The target was the antibiotic biosynthesis monooxygenase from Hyphomicrobiales.

Target sequence: MIVITGTFDLKPEQREEAFSLFGEMAKASLAEDGCSAYAFFEDVARANHFRVYEEWADEDAVAFHFATPHMTVFLEGLGQIRPSNMDIEKIIVSSSGPLKNT

Starting binder sequence: MSRRARRRLRRRLKRRRRRLKKALKRHRKRYRETGNKGAATELLFELFSYVLDLPEEYWEKVLEGIEALEDGDPEEVFDIAEDLLDEVEDDD

Predicted structure:
Amino acid sequence: MIVITGTFDLKPEQREEAFSLFGEMAKASLAEDGCSAYAFFEDVARANHFRVYEEWADEDAVAFHFATPHMTVFLEGLGQIRPSNMDIEKIIVSSSGPLKNT
Amino acid sequence: MSRRARRRLRRRLKRRRRRLKKALKRHRKRYRETGNKGAATELLFELFSYVLDLPEEYWEKVLEGIEALEDGDPEEVFDIAEDLLDEVEDDD
């Protein structure tokens, strides 16, 4: 399992456009067979500071995701929004499960 | 911004540029071997993050890369990324 997650900032005036873009991206990504989680979250303590969180089955699922038309549309939308302080990471998960079993 | 903070930023950007040059070679090779145009998209996404810390003029290169991707020309995306990274290196 691969986790892709990262943080970024938006200007307040960009929220409405960005939320529309993020919603469409999450919806399309969740429809991919290799995607088990895709969501955007706002930090309750830091207005306009966001985290994307994604779960992918394997490297093939990630490669497929980057080749989709909705990924290209998403990149185009990001080019218009120009978020700041963007820092995205890929995490290779060795094991996962419910908290009480770990 | 302090002089120490400026030196840390410069070193961080230089290291990120080196990583991106390696990523460029890796993604171009992957595209040529597999035909997966997603390799160009992935590189653009990595470049996006890097360009946010650069002068605004470099955004035009990223926009050119997105346009090339929309036109279905992954090799042009790789060429644009290479030109951008070389330009940043020369200005360094």
């Amino acid at each position: 399992m691969i986790v892709i997650t990262g943080t970024f900032d938006l200007k307040p005036e960009q929220r409405e456009e960005a939320f529309s873009l993020f919603g469409e991206m999450a919806k399309a990504s969740l429809a991919e067979d290799g995607c088990s989680a895709y969501a955007f979250f706002e930090d309750v303590a830091r207005a306009n500071h966001f985290r994307v969180y994604e779960e992918w089955a394997d490297e093939d699922a990630v490669a497929f995701h980057f080749a989709t038309p909705h990924m290209t549309v998403f990149l185009e939308g990001l080019g218009q929004i120009r978020p700041s302080n963007m820092d995205i990471e890929k995490i290779i998960v060795s094991s996962s499960g419910p908290l009480k079993n770990t | 911004m302090s002089r120490r903070a400026r030196r840390r930023l410069r070193r961080r950007l230089k290291r990120r540029r080196r990583r991106l040059k390696k990523a460029l070679k890796r993604h171009r090779k992957r595209y040529r071997e597999t035909g997966n145009k997603g390799a160009a998209t992935e590189l653009l996404f990595e470049l996006f993050s890097y360009v946010l810390d650069l002068p605004e003029e470099y955004w035009e290169k990223v926009l050119e890369g997105i346009e090339a991707l929309e036109d279905g020309d992954p090799e042009e995306v790789f060429d644009i990324a290479e030109d951008l990274l070389d330009e940043v290196e020369d200005d360094d």

All structures described here were modelled, and every effect on binding is a prediction drawn from them rather than a measurement.

The first trial introduced L52I into helix 2 of the binder and left predicted affinity about the same. Leucine had rested against target P83, S84 and M86, whereas isoleucine lay against R82 and P83. Binder F48 also reached P83, while binder E56 lost its salt bridge to R82. These gains and losses may have cancelled, and the starting design remained the template, the best design so far on which each trial was built.

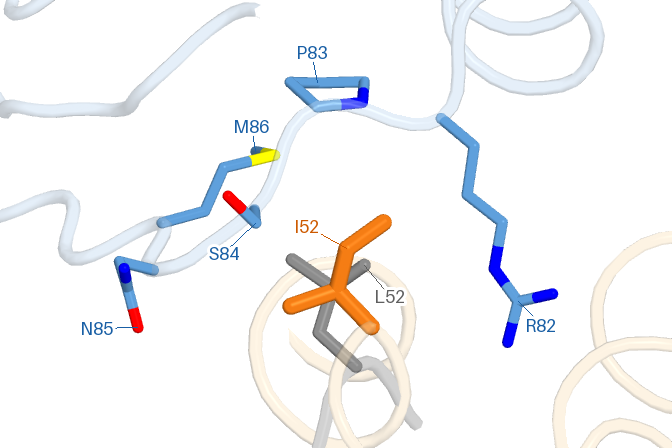
L52I beside target residues R82 to M86, with the old side chain in gray, the new one in orange and the target's residues in blue. Here and below, any dashes link polar atoms that lie close in one sampled model; only those that persist from model to model count as bonds in the text.

With S49V, also in helix 2, the modelled interaction got stronger. Serine and valine both touched target M86, so the benefit probably came from the nature of the contact: a small hydrocarbon suits a nonpolar methionine better than a hydroxyl that must give up its water. V49 was carried into the template.

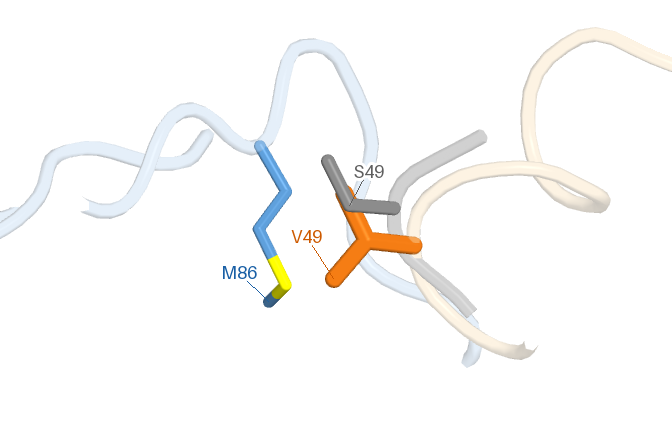
S49V next to target M86.

The pair F45E+V49F was predicted to weaken binding greatly. Binder F45 had lain against target F66, M71 and I88, and V49 against M86, but the variant could not be placed reliably on the target. A charge in a hydrophobic patch and a large ring in place of valine were both plausible causes, and neither mutation was kept.

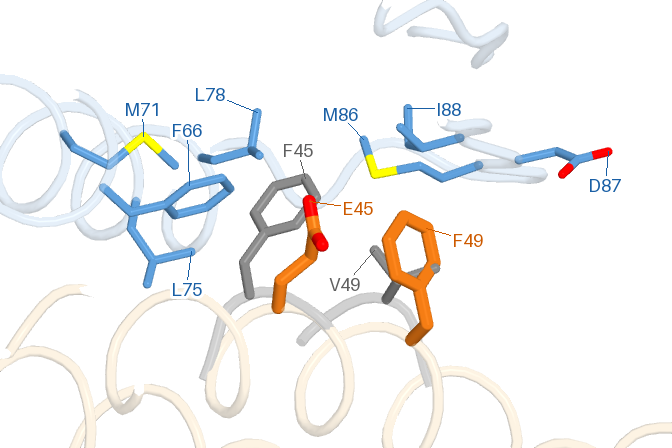
F45E+V49F laid onto the earlier design's pose, with target residues including F66, M71, M86 and I88.

E42A+L44Q was predicted to be harmless, though it offered no gain and was not adopted. Binder A42 still met target F66, and Q44 still met target L75. Binder F48 and I66 lost touch with L75 as F45 gained it. The result suggested that the carboxylate at position 42 was dispensable.

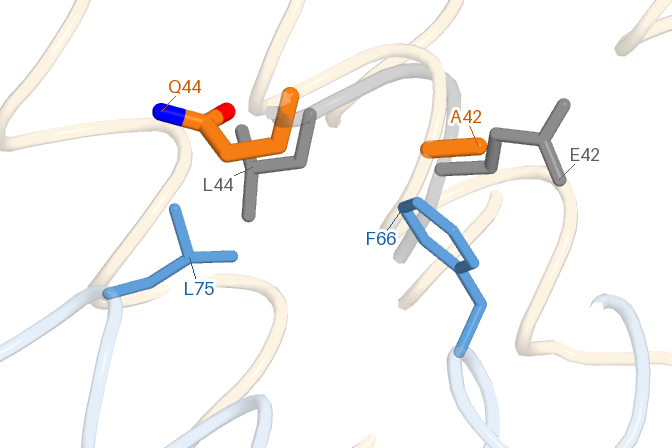
E42A+L44Q with target F66 and L75.

The next trial, E42P+F48Y, was strongly disfavored by the calculation. In the template, E42 touched target F66 and F48 sat among target L75, L78, G79 and M86; the variant had no dependable binding arrangement. Proline could have distorted helix 2, and the tyrosine hydroxyl could have been unwelcome among nonpolar neighbors, but this trial did not separate the two.

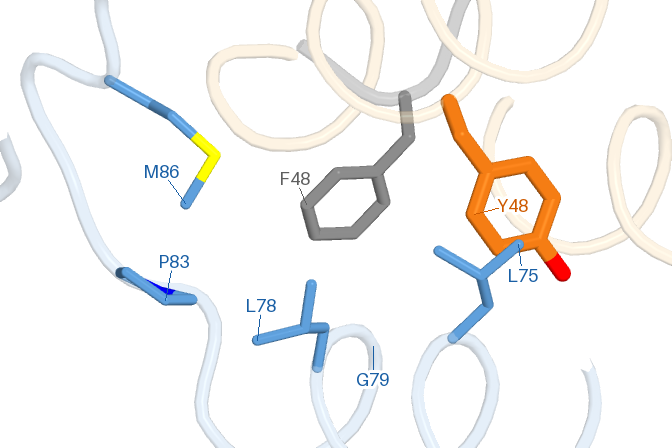
F48Y among target L75, L78, G79, P83 and M86.

For N36M+F45L+L69K, predicted affinity was far lower. Binder loop residue 36 had only grazed target A63 and A67, as residue 69 in helix 3 had grazed T72, and neither replacement held a steady contact. Leucine at 45 kept target F66 but no longer reached M71 or I88. The binder shifted, gaining a salt bridge from E42 to target K90 and losing the hydrogen bond from T41 to the target F66 backbone. Removal of the broad aromatic ring was a likely contributor, although it was not tested alone.

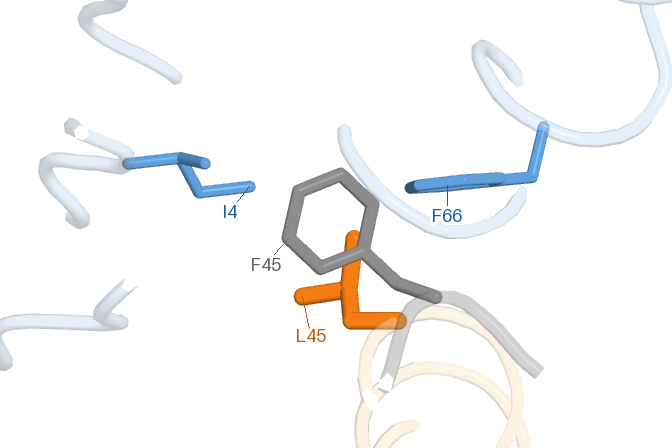
F45L near target I4 and F66, with the old binder laid onto the new pose.

K37L+E56M was predicted to be harmful. Position 37, in helix 2, had no lasting contact with the target in either form. In helix 3, methionine replaced the salt bridge between binder E56 and target R82 with simple packing. Losing that charge pair may explain the decline, although an effect of K37L on the binder itself could not be excluded.

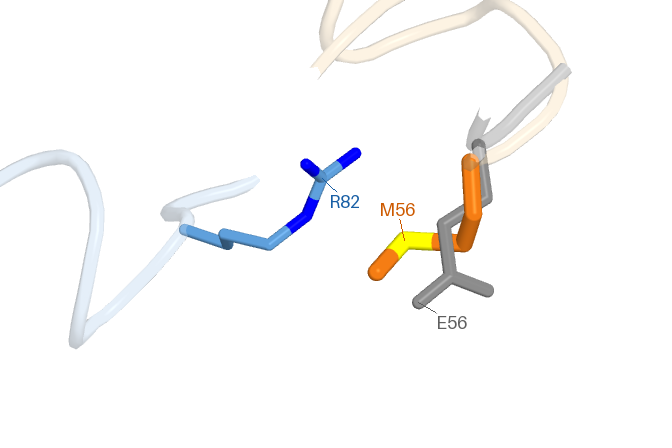
E56M beside target R82.

When E42P was tried alone, the modelled interaction got much weaker. Glutamate had leaned on target F66, whereas the proline variant could not be positioned with any certainty. Proline lacks the amide hydrogen used in helical hydrogen bonding, so it probably disturbed helix 2. This mutation was enough to account for the earlier result with E42P+F48Y, leaving the effect of the tyrosine unknown.

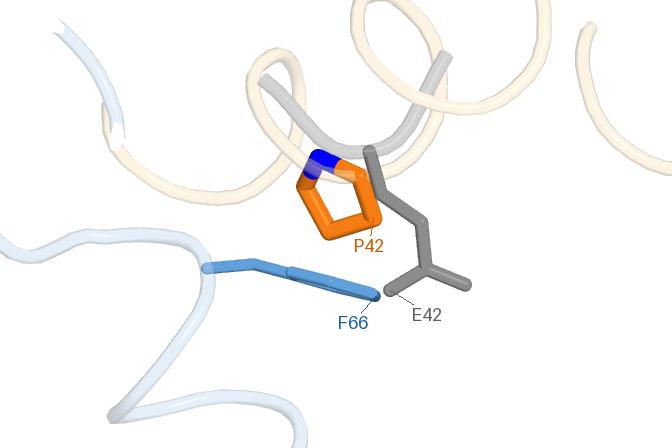
E42P next to target F66.

L47V, in helix 2, gave a much higher predicted affinity and joined V49 in the template. Neither leucine nor valine made a persistent contact with the target, so the contacts did not explain the gain. An adjustment in how the binder's own helices fitted together was one possibility.

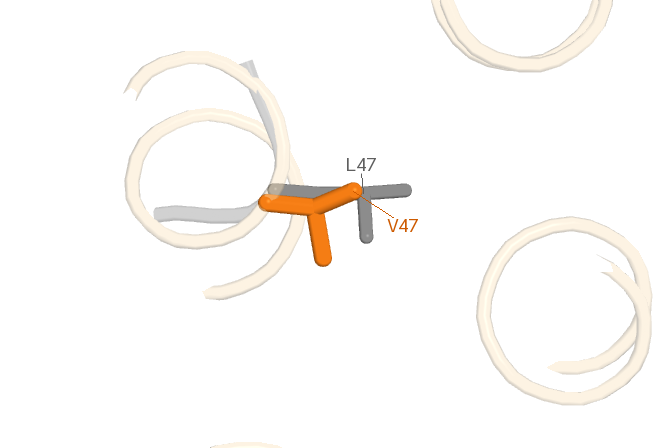
L47V, with no target residue close enough to be drawn.

The combination E42Q+L52V+W59E made little difference to predicted binding and was not retained. Glutamine preserved the contact with target F66, and valine kept target M86 while letting go of R82. In helix 3, tryptophan had covered target G79 and R82; glutamate lost G79 but formed a salt bridge with R82. That pairing may have compensated for the missing ring.

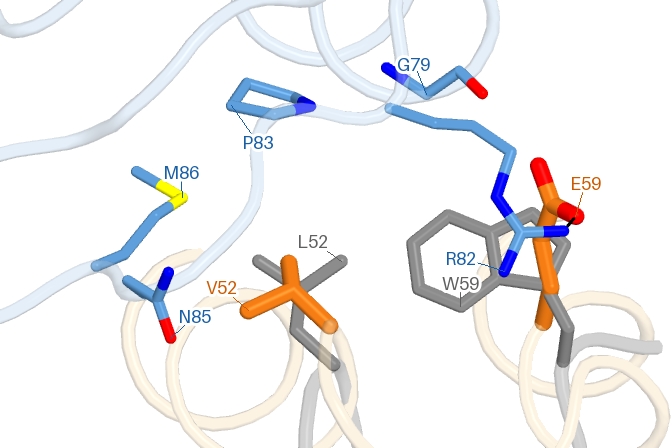
L52V+W59E with target G79, R82, P83, N85 and M86.

V49Y was predicted to be very harmful. Tyrosine still touched target M86, as valine had, but binder F45 lost its contact with target I88. The site appeared to have room for a small side chain only, a reading consistent with the earlier variant that carried V49F.

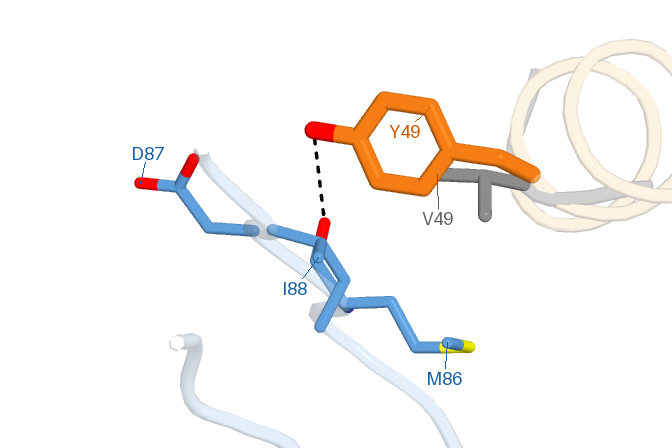
V49Y beside target M86, D87 and I88.

F48Q+L52M+L69H made the modelled interaction far weaker. Binder F48 had packed against target L75, L78 and G79, and glutamine offered only a hydrogen bond to the L75 backbone. Methionine at 52 reached target L78, P83 and M86, while histidine at 69 merely brushed target T72, on which leucine had rested. Lost hydrophobic packing at 48 was a reasonable explanation, though the other mutations may have shared in the effect.

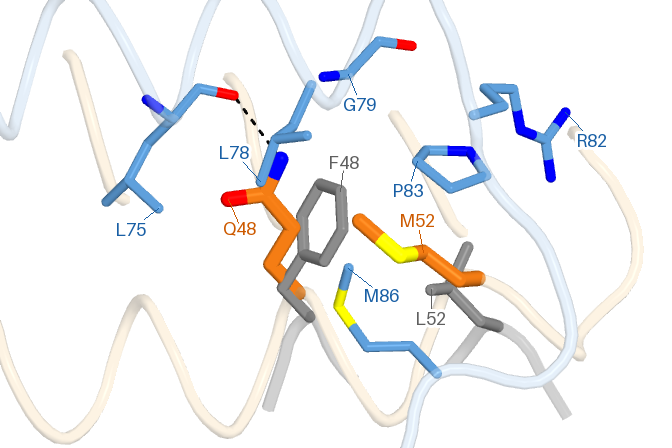
F48Q+L52M with target L75, L78, G79, R82, P83 and M86.

A39Y+L52S, both in helix 2, was favored by the calculation. Residue 39 had no stable target partner before or after. At 52, leucine had touched target R82 and M86, whereas serine settled against S84 and M86, with a backbone-to-backbone hydrogen bond to N85 and a hydrogen bond to the M86 backbone. Binder R16 also gained a bond to that backbone and a salt bridge to target D87. The smaller residue may have allowed a closer approach to the target loop, but its share was not isolated, and both mutations entered the template.

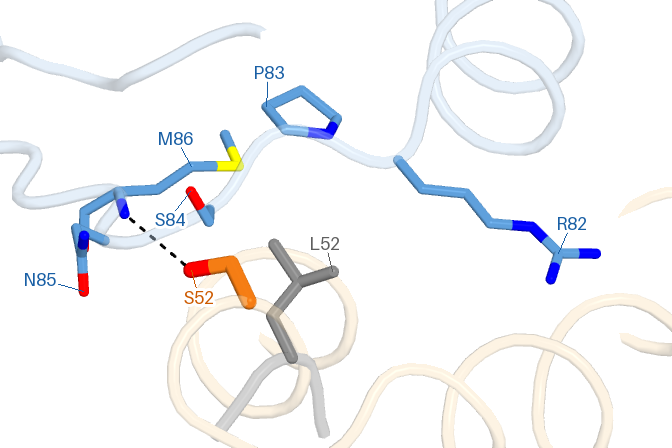
L52S alongside target residues R82 to M86.

After T41A, in helix 2, predicted affinity fell sharply. Threonine had contacted target F66 and M71, and alanine reached only F66. Binder F45 also lost M71, and binder L44 lost target L75. Threonine thus seemed to support the surrounding packing, and new hydrogen bonds from binder R12 and R19 evidently did not make up for its removal.

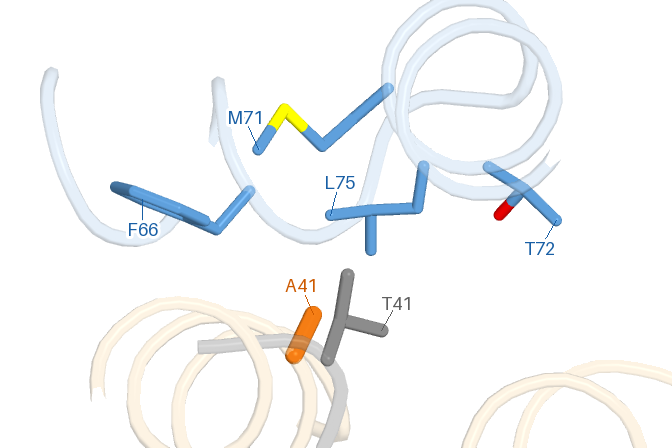
T41A with target F66, M71, T72 and L75.

E42M was predicted to weaken binding. Methionine extended the contact at this position from target F66 to V62 and A63 as well, but binder F45 came away from target M71, L75 and L78. Extra contact at one position may therefore have cost more valuable packing a helical turn away.

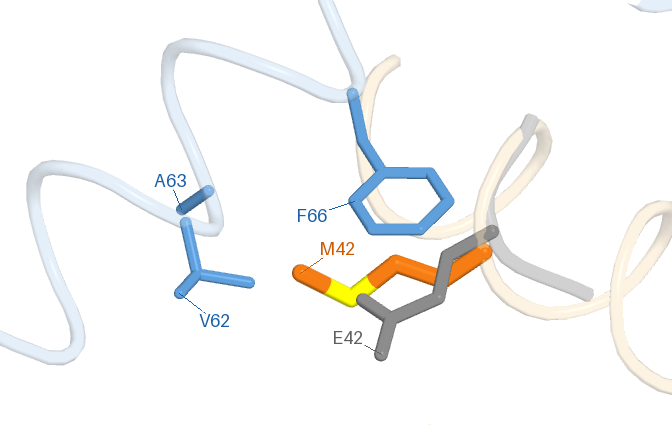
E42M near target V62, A63 and F66.

In helix 3, L63Y was disfavored by the calculation. Leucine had simply rested on target G79; tyrosine kept that contact, reached R82, and hydrogen bonded to both R82 and the G79 backbone. However, binder E60 lost its salt bridge to R82, and binder E56 its packing there. The tyrosine appeared to compete with the arginine's existing partners.

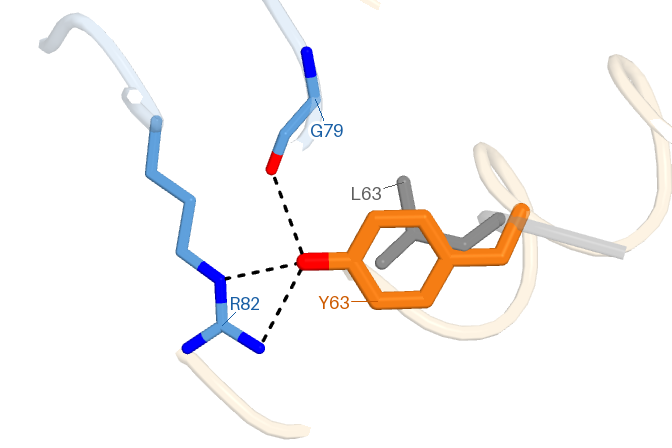
L63Y beside target G79 and R82.

The triple mutation F48L+S52V+E70K was predicted to strengthen binding, and all three changes passed into the template. In helix 3, binder E70 had sat near the like charge of target E76, and lysine turned this into a salt bridge. Position 48 stayed hydrophobic, moving from target L75 and L78 to L78 and M86. Valine at 52 gave up the serine's hydrogen bonds but kept M86, and the backbone of binder V52 and L54 now bonded to target R82, while binder D53 bonded to the target N85 backbone. The charge reversal was the simplest rationale, though the rearranged loop contacts could have mattered as much.

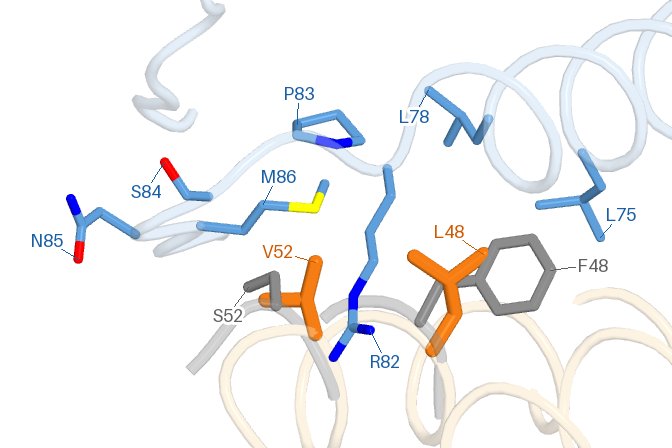
F48L+S52V with target L75, L78 and residues R82 to M86.

With K61Y, in helix 3, predicted affinity was lower. Neither side chain engaged the target steadily, so direct contacts gave no explanation. Binder F45 nevertheless lost target F66, M71 and L78, even as binder arginines gained hydrogen bonds, which pointed to an indirect change in how the binder sat.

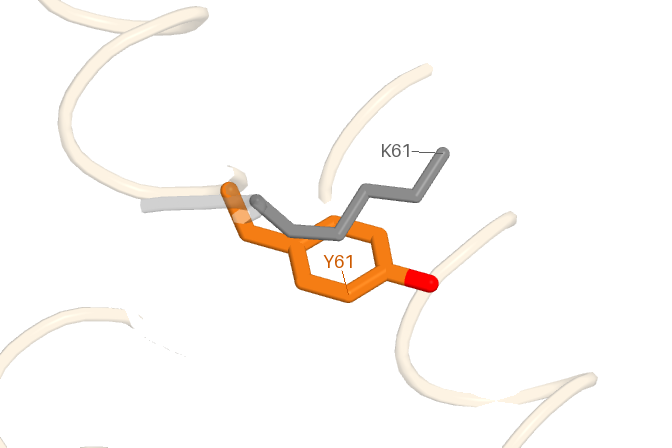
K61Y, with no target residue near enough to be shown.

W59Q made the modelled interaction weaker and was not kept. Tryptophan had lain over target G79 and R82 and hydrogen bonded to the G79 backbone, whereas glutamine only touched R82. The bonds from the backbone of binder V52 and L54 to R82 also disappeared. The ring may have helped hold the arginine in place, and glutamine, unlike the glutamate tried earlier, had no charge to offer in exchange.

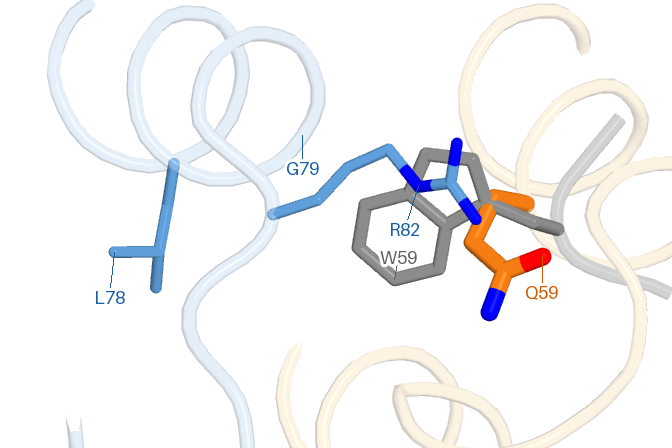
W59Q with target L78, G79 and R82.

The best design overall differed from the start by A39Y+L47V+F48L+S49V+L52V+E70K. Its predicted affinity was far higher than that of the starting binder, and its interface was modelled with confidence.

Final binder sequence: MSRRARRRLRRRLKRRRRRLKKALKRHRKRYRETGNKGYATELLFEVLVYVVDLPEEYWEKVLEGIEALKDGDPEEVFDIAEDLLDEVEDDD

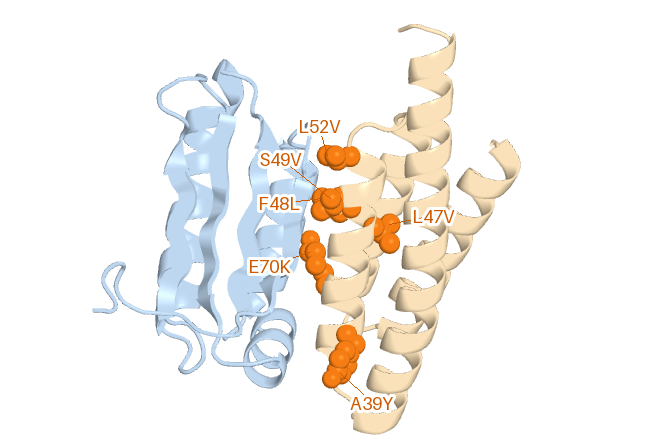
The whole final complex, with the target in pale blue, the binder in pale orange and the side chains that differ from the start as orange spheres.

Taken together, the predictions favored a binder whose helix 2 presented a closely fitted, mostly nonpolar face. Its center was F45, spanning target F66, M71, L75, L78 and I88, with T41 alongside, hydrogen bonded to the target F66 backbone. Near target M86, the preferred designs had a hydrophobic residue at binder position 48, a compact valine at 49, and a small serine or valine at 52 accompanied by backbone hydrogen bonds to the target loop. Valine at 47 was strongly favored despite lacking a steady target contact. On helix 3, the favored arrangement placed I66 and L69 against the target helix and complemented the target's charges, with E56 and W59 at R82 and K70 opposite E76, although the support for E56 and K70 came only from combined mutations.

The predictions argued against proline or methionine at binder position 42, alanine at 41, aromatic bulk at 49, glutamine at 59 and tyrosine at 61 or 63. Combinations that replaced F45 or put glutamine at 48 were also strongly disfavored. New hydrogen bonds or packing elsewhere generally did not raise predicted affinity when they came at the expense of the contacts between binder F45 and the target's hydrophobic patch.